Side-chain changes in a minibinder against a DF family (seleno)protein

The target, a DF family (seleno)protein from Actinomycetes, or possibly one domain of it: MLIQVVYFEGCPNWQITHRRLLTALEATGHAGVTVDLVAVGSPEAAAAAGFAGSPTVLVDGRDLFPDAAPVTELACRVYRSPQGLSGSPSPEVLVAALNDLPTAV

The starting binder, 93 residues long: DNPDEEAMYKFIKTQLKNLIKKAKGFSPELTKMFKKMLKAIEKKESPGIKEFLIEELEKSIEIIKKKMKEKSVNKEPENFILSILYQILRLLR

A model of the two together, with the target as the first chain:
Amino acid sequence: MLIQVVYFEGCPNWQITHRRLLTALEATGHAGVTVDLVAVGSPEAAAAAGFAGSPTVLVDGRDLFPDAAPVTELACRVYRSPQGLSGSPSPEVLVAALNDLPTAV
Amino acid sequence: DNPDEEAMYKFIKTQLKNLIKKAKGFSPELTKMFKKMLKAIEKKESPGIKEFLIEELEKSIEIIKKKMKEKSVNKEPENFILSILYQILRLLR
């Protein structure tokens, strides 16, 4: 399992997303999974990296969130939670998404 | 006309306040435009508020892109502003 946080430096929310992701991985039985940080600086690099706004979380090259849409601009991403909209996924949203991953057999 | 739309405009107001803070030391023109958009949301100017915001955001994007072309170095405030402008625009479209 390869997890990547794809981000643009203009959007600072990747830092809190990375911290929340590490905590959620421990809470969901994925402790020890490596998380790679991938910086993009151009629309072309973003397209090649699977960018859907900063930050994007990929699991084995696929967006962790099923509603993801490709983004050609270097935009900050919006995440939904029961509490409202935010620039970072909440800890609860991350745990739920990680628990919905197919179990490797 | 639904709770999702209220949540969207609440988020947009927050982002406009962040944009105003960033723009004040940088661009009086952008600051005025962001304040105009914020006031429009606070007055609940409907119908047509979405179209107004899209037009102002598109104008703001063109302004920031021109400023970025005039500078060859460190574009930190511009990158933040542009990234948030695109964020808001995608919510409205």

The site consists mainly of target loops, around F8 to P12 and P70 to V78, together with strand residues G84 to S86. Binder helix 4 lies against the loops from N79 to L91, while F11 in helix 1 rests on target V78, L85 and S86. All structures, and all effects on binding, are computed rather than measured. Every mutation is in the binder, and each mutant is built on, and compared with, the best design so far.

Once A7I, Y86F and R90K are in the sequence, predicted affinity is about unchanged. Isoleucine rests on target G84 and L85, where alanine only grazes L85. Phenylalanine keeps the tyrosine's contacts with target E73 and A75, and lysine replaces arginine against target V71. The interface is largely conserved, and the starting design stays.

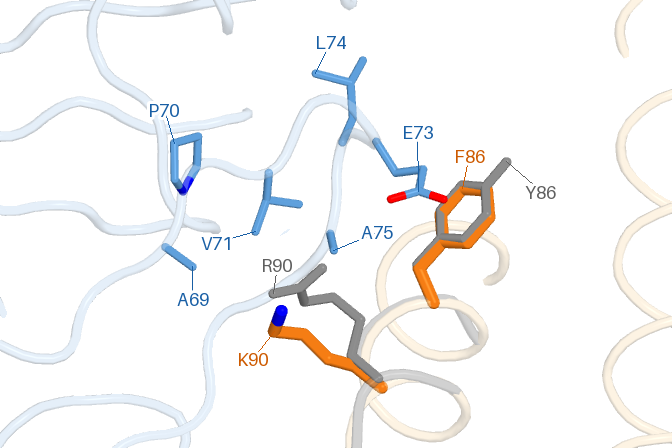
Y86F and R90K near target V71, E73 and A75, with old side chains gray, new ones orange and target residues blue. These views use one predicted model apiece and draw its polar contacts as dashes; the text goes by what most predictions agree on, which may be fewer bonds.

What S83N with Y86H produces is far weaker predicted binding. Binder S83 nestles against target F8 and A75, hydrogen-bonds to the L74 backbone and pairs backbone to backbone with C76. Asparagine may be too large there, but the mutant cannot be placed reliably, and histidine may also contribute.

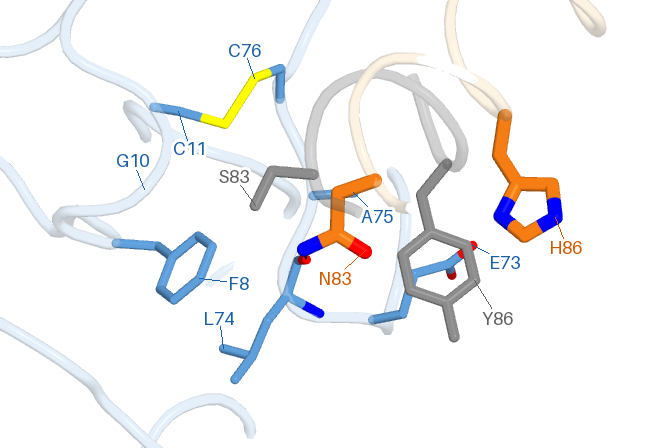
S83N and Y86H beside target F8, E73, A75 and C76.

Introduce F80N, S83P and Y86K, and what you get is a steep decline in modelled binding. Proline touches target F8 and C11 but lacks a backbone NH, and the serine's hydrogen bonds vanish. Binder positions 79, 80 and 84 lose target F8, P12 and C76, respectively. New salt bridges, from binder K86 to target E73 and binder D4 to target R80, apparently cannot compensate.

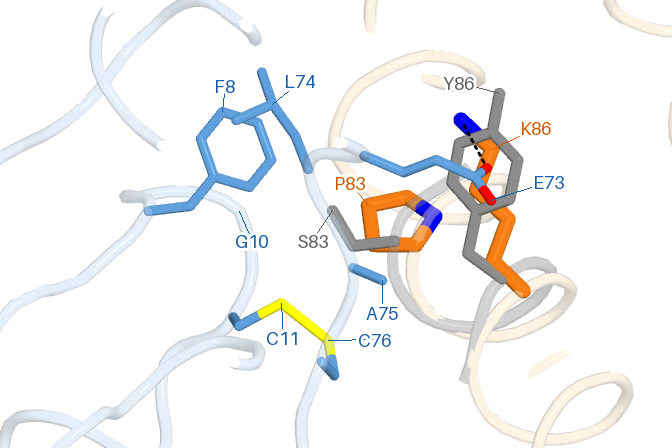
S83P and Y86K with target F8, C11, E73 and C76.

For the mutant with I84E and R90K, the interface is predicted to bind far worse, and no dependable arrangement emerges. Since R90K also appears in a neutral mutant, suspicion falls on I84E, which puts a charge where a hydrophobic side chain covers target C76.

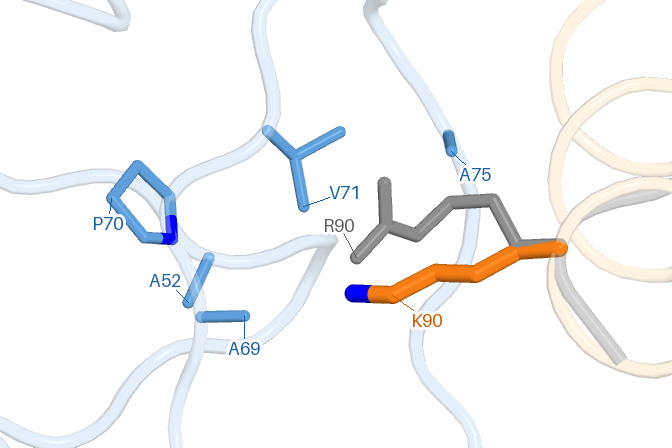
R90K near target P70, V71 and A75, with the mutant overlaid on the earlier design's pose.

Adding N79L, F80L and S83M should, by computation, make binding far weaker. The original residues cover target F8, P12 and A75, while the mutant's placement is uncertain. A long methionine may crowd the close backbone approach to target C76, although its effect cannot be separated from the leucines'.

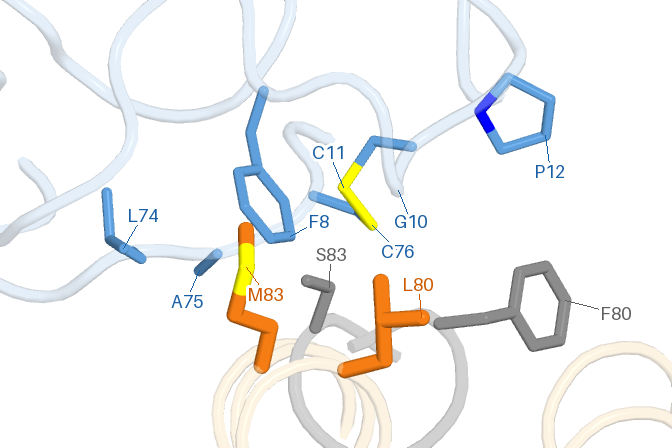
S83M and F80L near target F8, P12 and C76.

Relative to the best design so far, S83I, R90L and L91Y greatly weaken the predicted association. Contacts cannot be assigned with confidence. Position 83 again grows, which fits the crowding explanation, but the side chains facing target V71 and V78 change too.

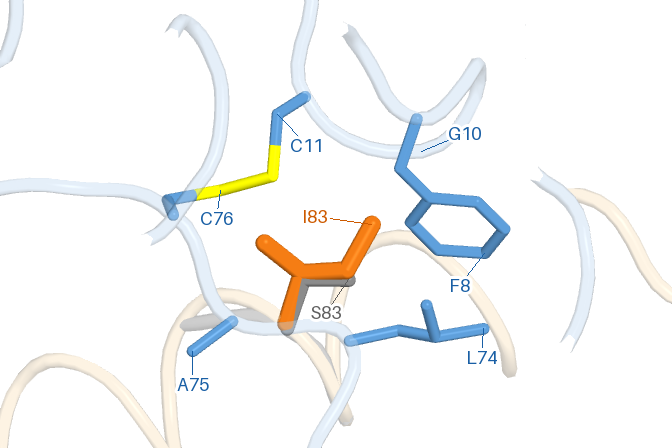
S83I among target F8, L74, A75 and C76, with the mutant overlaid on the earlier design's pose.

Once F80Y, S83G and Y86R are in place, predicted affinity is higher. Tyrosine keeps an aromatic ring on target P12. Glycine gives up the serine's other contacts but preserves the backbone hydrogen bond with target C76. Arginine still lies along target E73 and A75, and adds a salt bridge to E73 and a hydrogen bond to the L74 backbone, taking over a partner that serine leaves. That exchange plausibly helps, though no mutation is isolated. All three are carried forward.

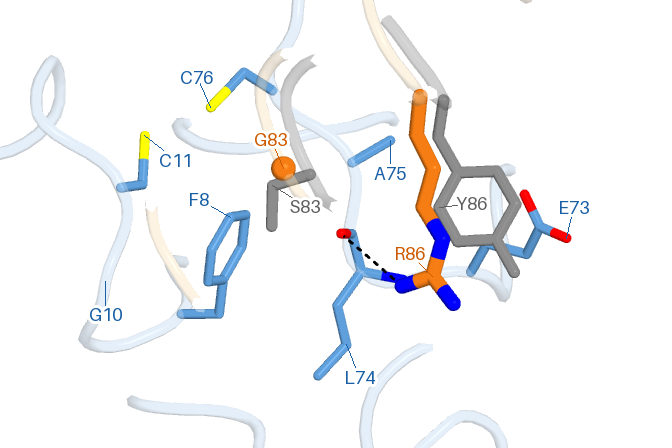
S83G and Y86R with target E73, L74, A75 and C76.

What D1V, F11W and Q87T produce is much weaker computed binding. The shorter threonine hydrogen-bonds to the backbone of target C76 instead of R77 and no longer reaches V78, while tryptophan loses target S86. Binder G83 and I84 lose their contacts with target C76, and the salt bridge to target E73 breaks, suggesting that helix 4 shifts. Position 1 has no stable contact either way.

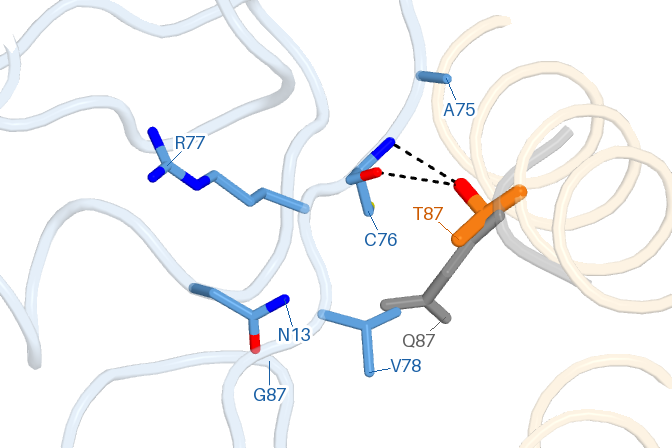
Q87T beside target C76, R77 and V78.

Introduce Y80V and R90F, and predicted binding falls sharply. Valine meets target G10 instead of P12, and phenylalanine reaches target A69 as well as V71. Binder N79 gains a hydrogen bond to target E9, but binder I84 leaves target C76 and the E73 salt bridge goes. The ring at position 80 may help seat the helix.

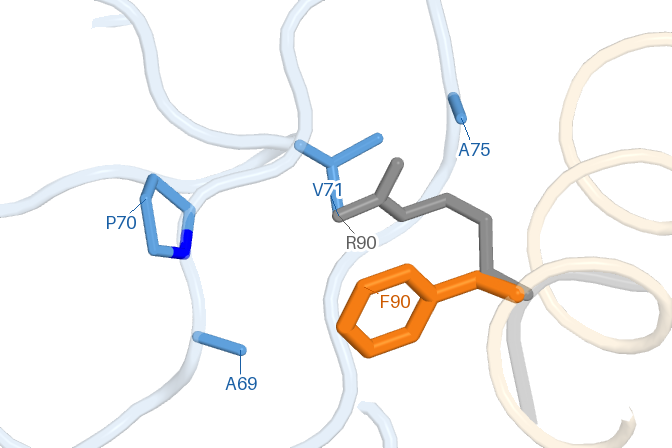
R90F near target A69, P70 and V71.

For the mutant with F11Y and L91Y, modelled binding is far worse. Position 11 keeps its partners. Position 91, which touches target V78 and L85 in the best design so far, trades V78 for a hydrogen bond to target R80. The E73 salt bridge is lost again. Perhaps this hydrophobic patch accommodates larger, hydroxyl-bearing side chains poorly.

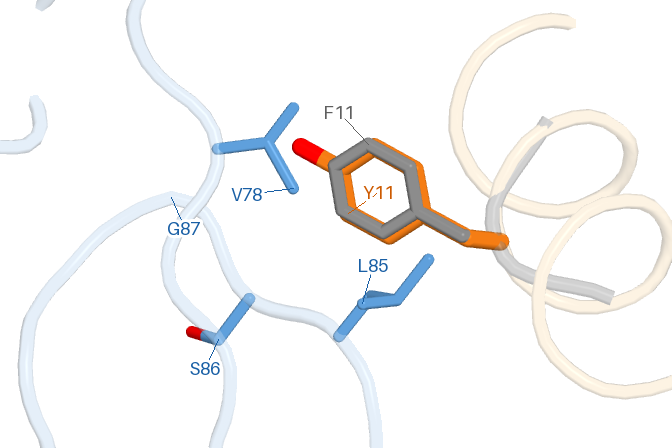
F11Y against target V78, L85 and S86.

Adding Q87M and L91I is expected to make binding little different. Methionine gives up the hydrogen bond to the target R77 backbone but lies along C76, R77 and V78, so packing may offset the loss. Isoleucine keeps target V78 and loses L85. Neither mutation is retained.

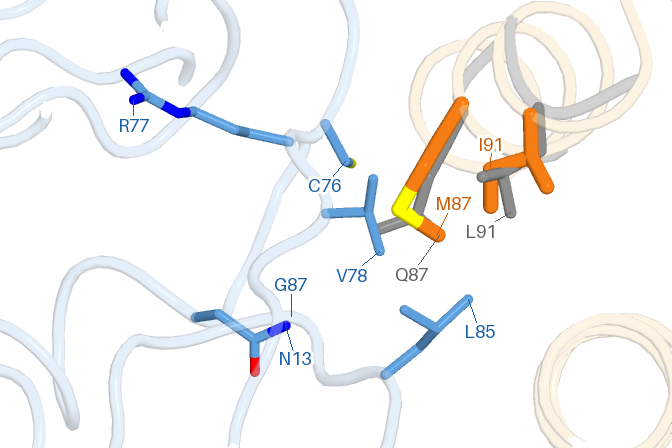
Q87M and L91I with target C76, R77, V78 and L85.

Relative to the best design so far, A7E and P77I strengthen the predicted association, and both are kept. Glutamate extends over target G84 and L85 without forming a salt bridge. Isoleucine reaches the same residues in a neutral mutant, so that contact alone is a doubtful explanation. Position 77 has no steady partner before or after, but removing proline may stabilize helix 4. Nearby, binder N79 gains a hydrogen bond to the target E9 backbone, while farther along, binder L91 loses target V78.

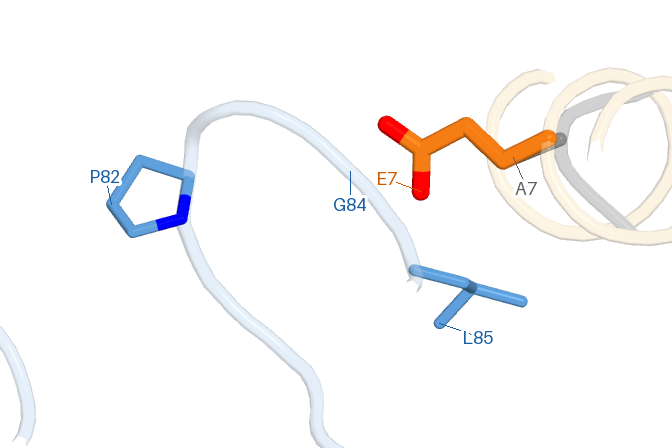
A7E near target P82, G84 and L85.

Once K71G and E76V are in the sequence, computed affinity stays about the same, and neither is adopted. Binder loop position 71 makes no lasting contact in either form. Valine only brushes target E9 and G10, much as glutamate brushes G10, so both positions seem peripheral.

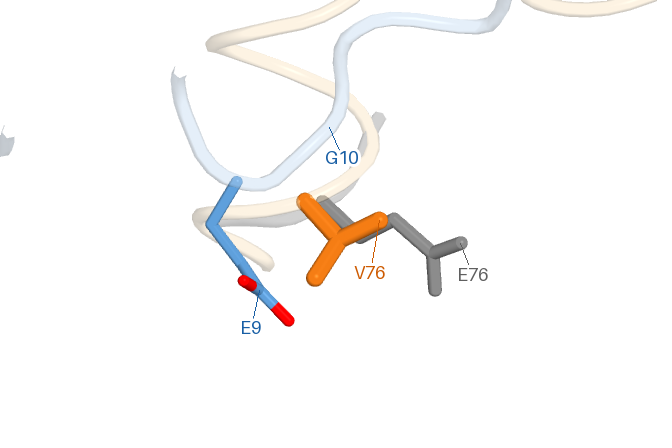
E76V beside target E9 and G10.

What F11L, Y80N and R90Y produce is far weaker modelled binding. Leucine no longer reaches target S86, asparagine leaves target P12 to hydrogen-bond with the G10 backbone, and tyrosine adds target A69. Binder L91 regains target V78, but binder I84 loses target P12 and C76, and the bond to the target E9 backbone disappears. As with Y80V and R90F, removing the ring at 80 while adding one at 90 seems to unseat the helix.

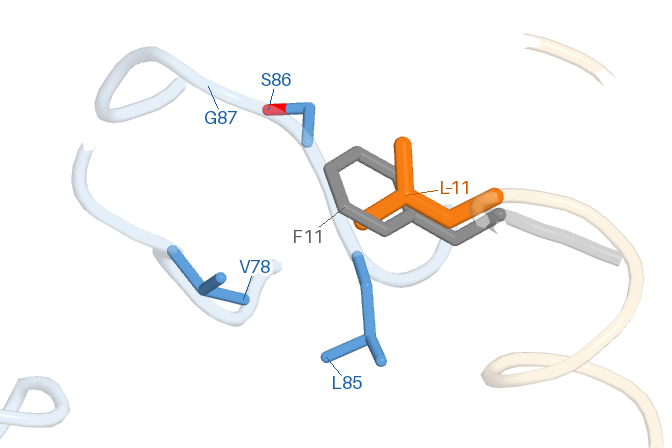
F11L with target V78, L85 and S86.

Introduce F11M, E76H and I84M, and the prediction is a large decline in binding. Binder M11 keeps the phenylalanine's partners, while M84 holds target C76 but loses P12. Histidine hydrogen-bonds to target E9 as binder N79 lets go of it. Binder D4 gains a salt bridge to target R80, and binder L91 regains target V78. These mixed changes do not explain so large a drop.

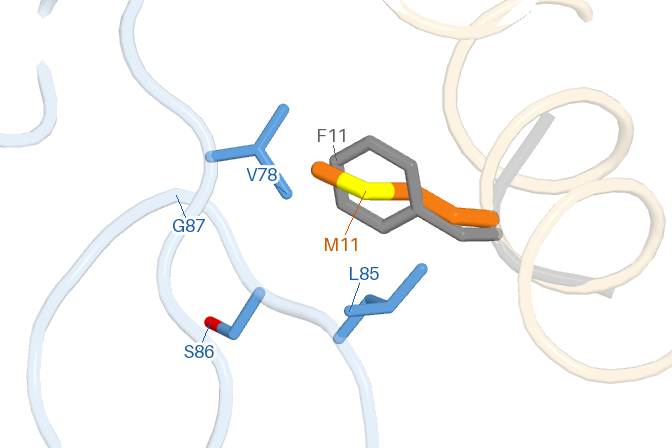
F11M facing target V78, L85 and S86.

For the mutant with E76V and I88L, the interface is predicted to bind much as before. Position 76 still only grazes target G10, and position 88 has no consistent contact with either side chain. The best design so far stands.

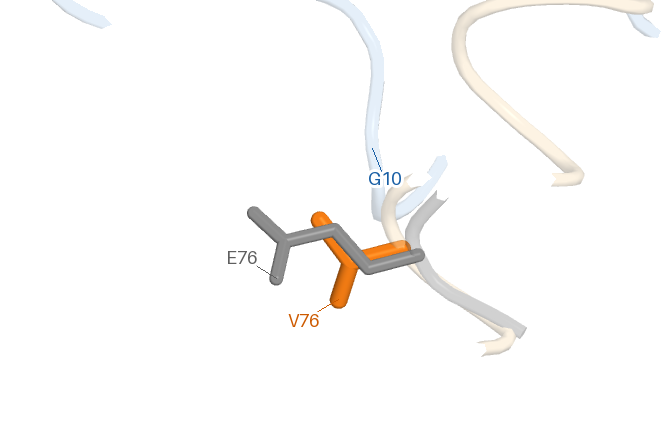
E76V next to target G10.

Adding N79H, I84Y and Q87Y is expected to make binding far weaker. The original residues fit against target F8, P12, C76 and V78 and hydrogen-bond to the E9 and R77 backbones. Rings may be too bulky here, but without a trustworthy model of the complex this remains an inference.

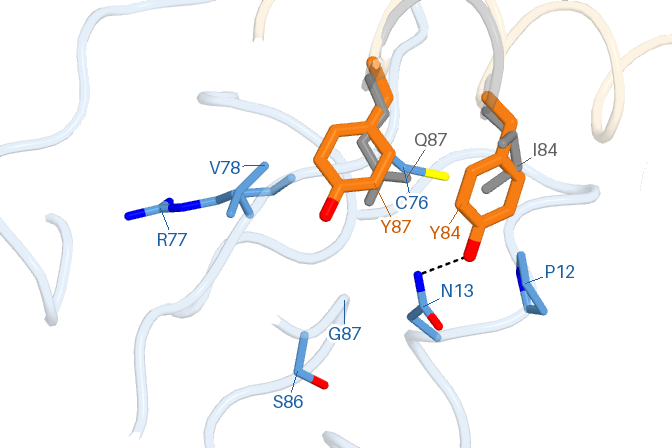
Q87Y and I84Y near target P12, C76, R77 and V78.

The best design overall carries A7E, P77I, F80Y, S83G and Y86R, and is predicted to bind far better than the start: DNPDEEEMYKFIKTQLKNLIKKAKGFSPELTKMFKKMLKAIEKKESPGIKEFLIEELEKSIEIIKKKMKEKSVNKEIENYILGILRQILRLLR

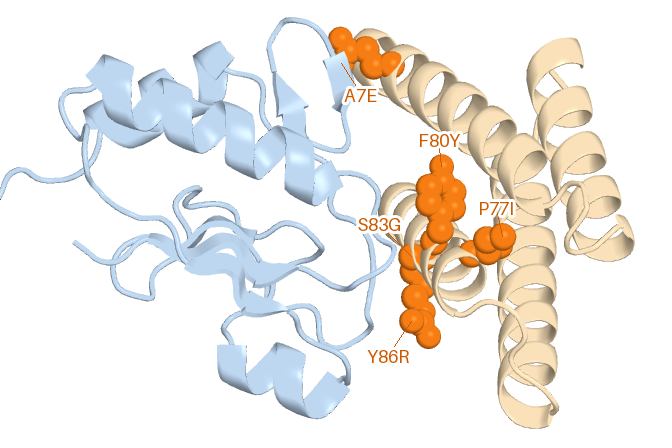
The final complex, with the target pale blue, the binder pale orange and side chains that differ from the start as orange spheres.

The predictions favor a helix that runs close to the target loop from E73 to V78. At binder position 83 this means a very small residue, glycine or serine, whose backbone can pair with target C76. Around it, they favor arginine at 86 for target E73 and the L74 backbone, an aromatic ring at 80 on target P12, isoleucine at 84 against target P12 and C76, and asparagine at 79 beside target F8 and E9. Position 87 appears to suit a long, flexible glutamine or methionine. From helix 1, phenylalanine at 11 is the preferred cover for target V78, L85 and S86, and glutamate at 7 is favored together with isoleucine in place of proline at 77. Position 90 accepts arginine or lysine against target V71.

The predictions argue against proline or larger side chains at 83, charge or bulk at 84, losing the ring at 80, replacing phenylalanine at 11, threonine or tyrosine at 87, and aromatic rings at 90 or 91. Each warning comes from combined mutations, so it is tentative for any single position. New contacts at the edge of the site are not predicted to make up for disturbing its center.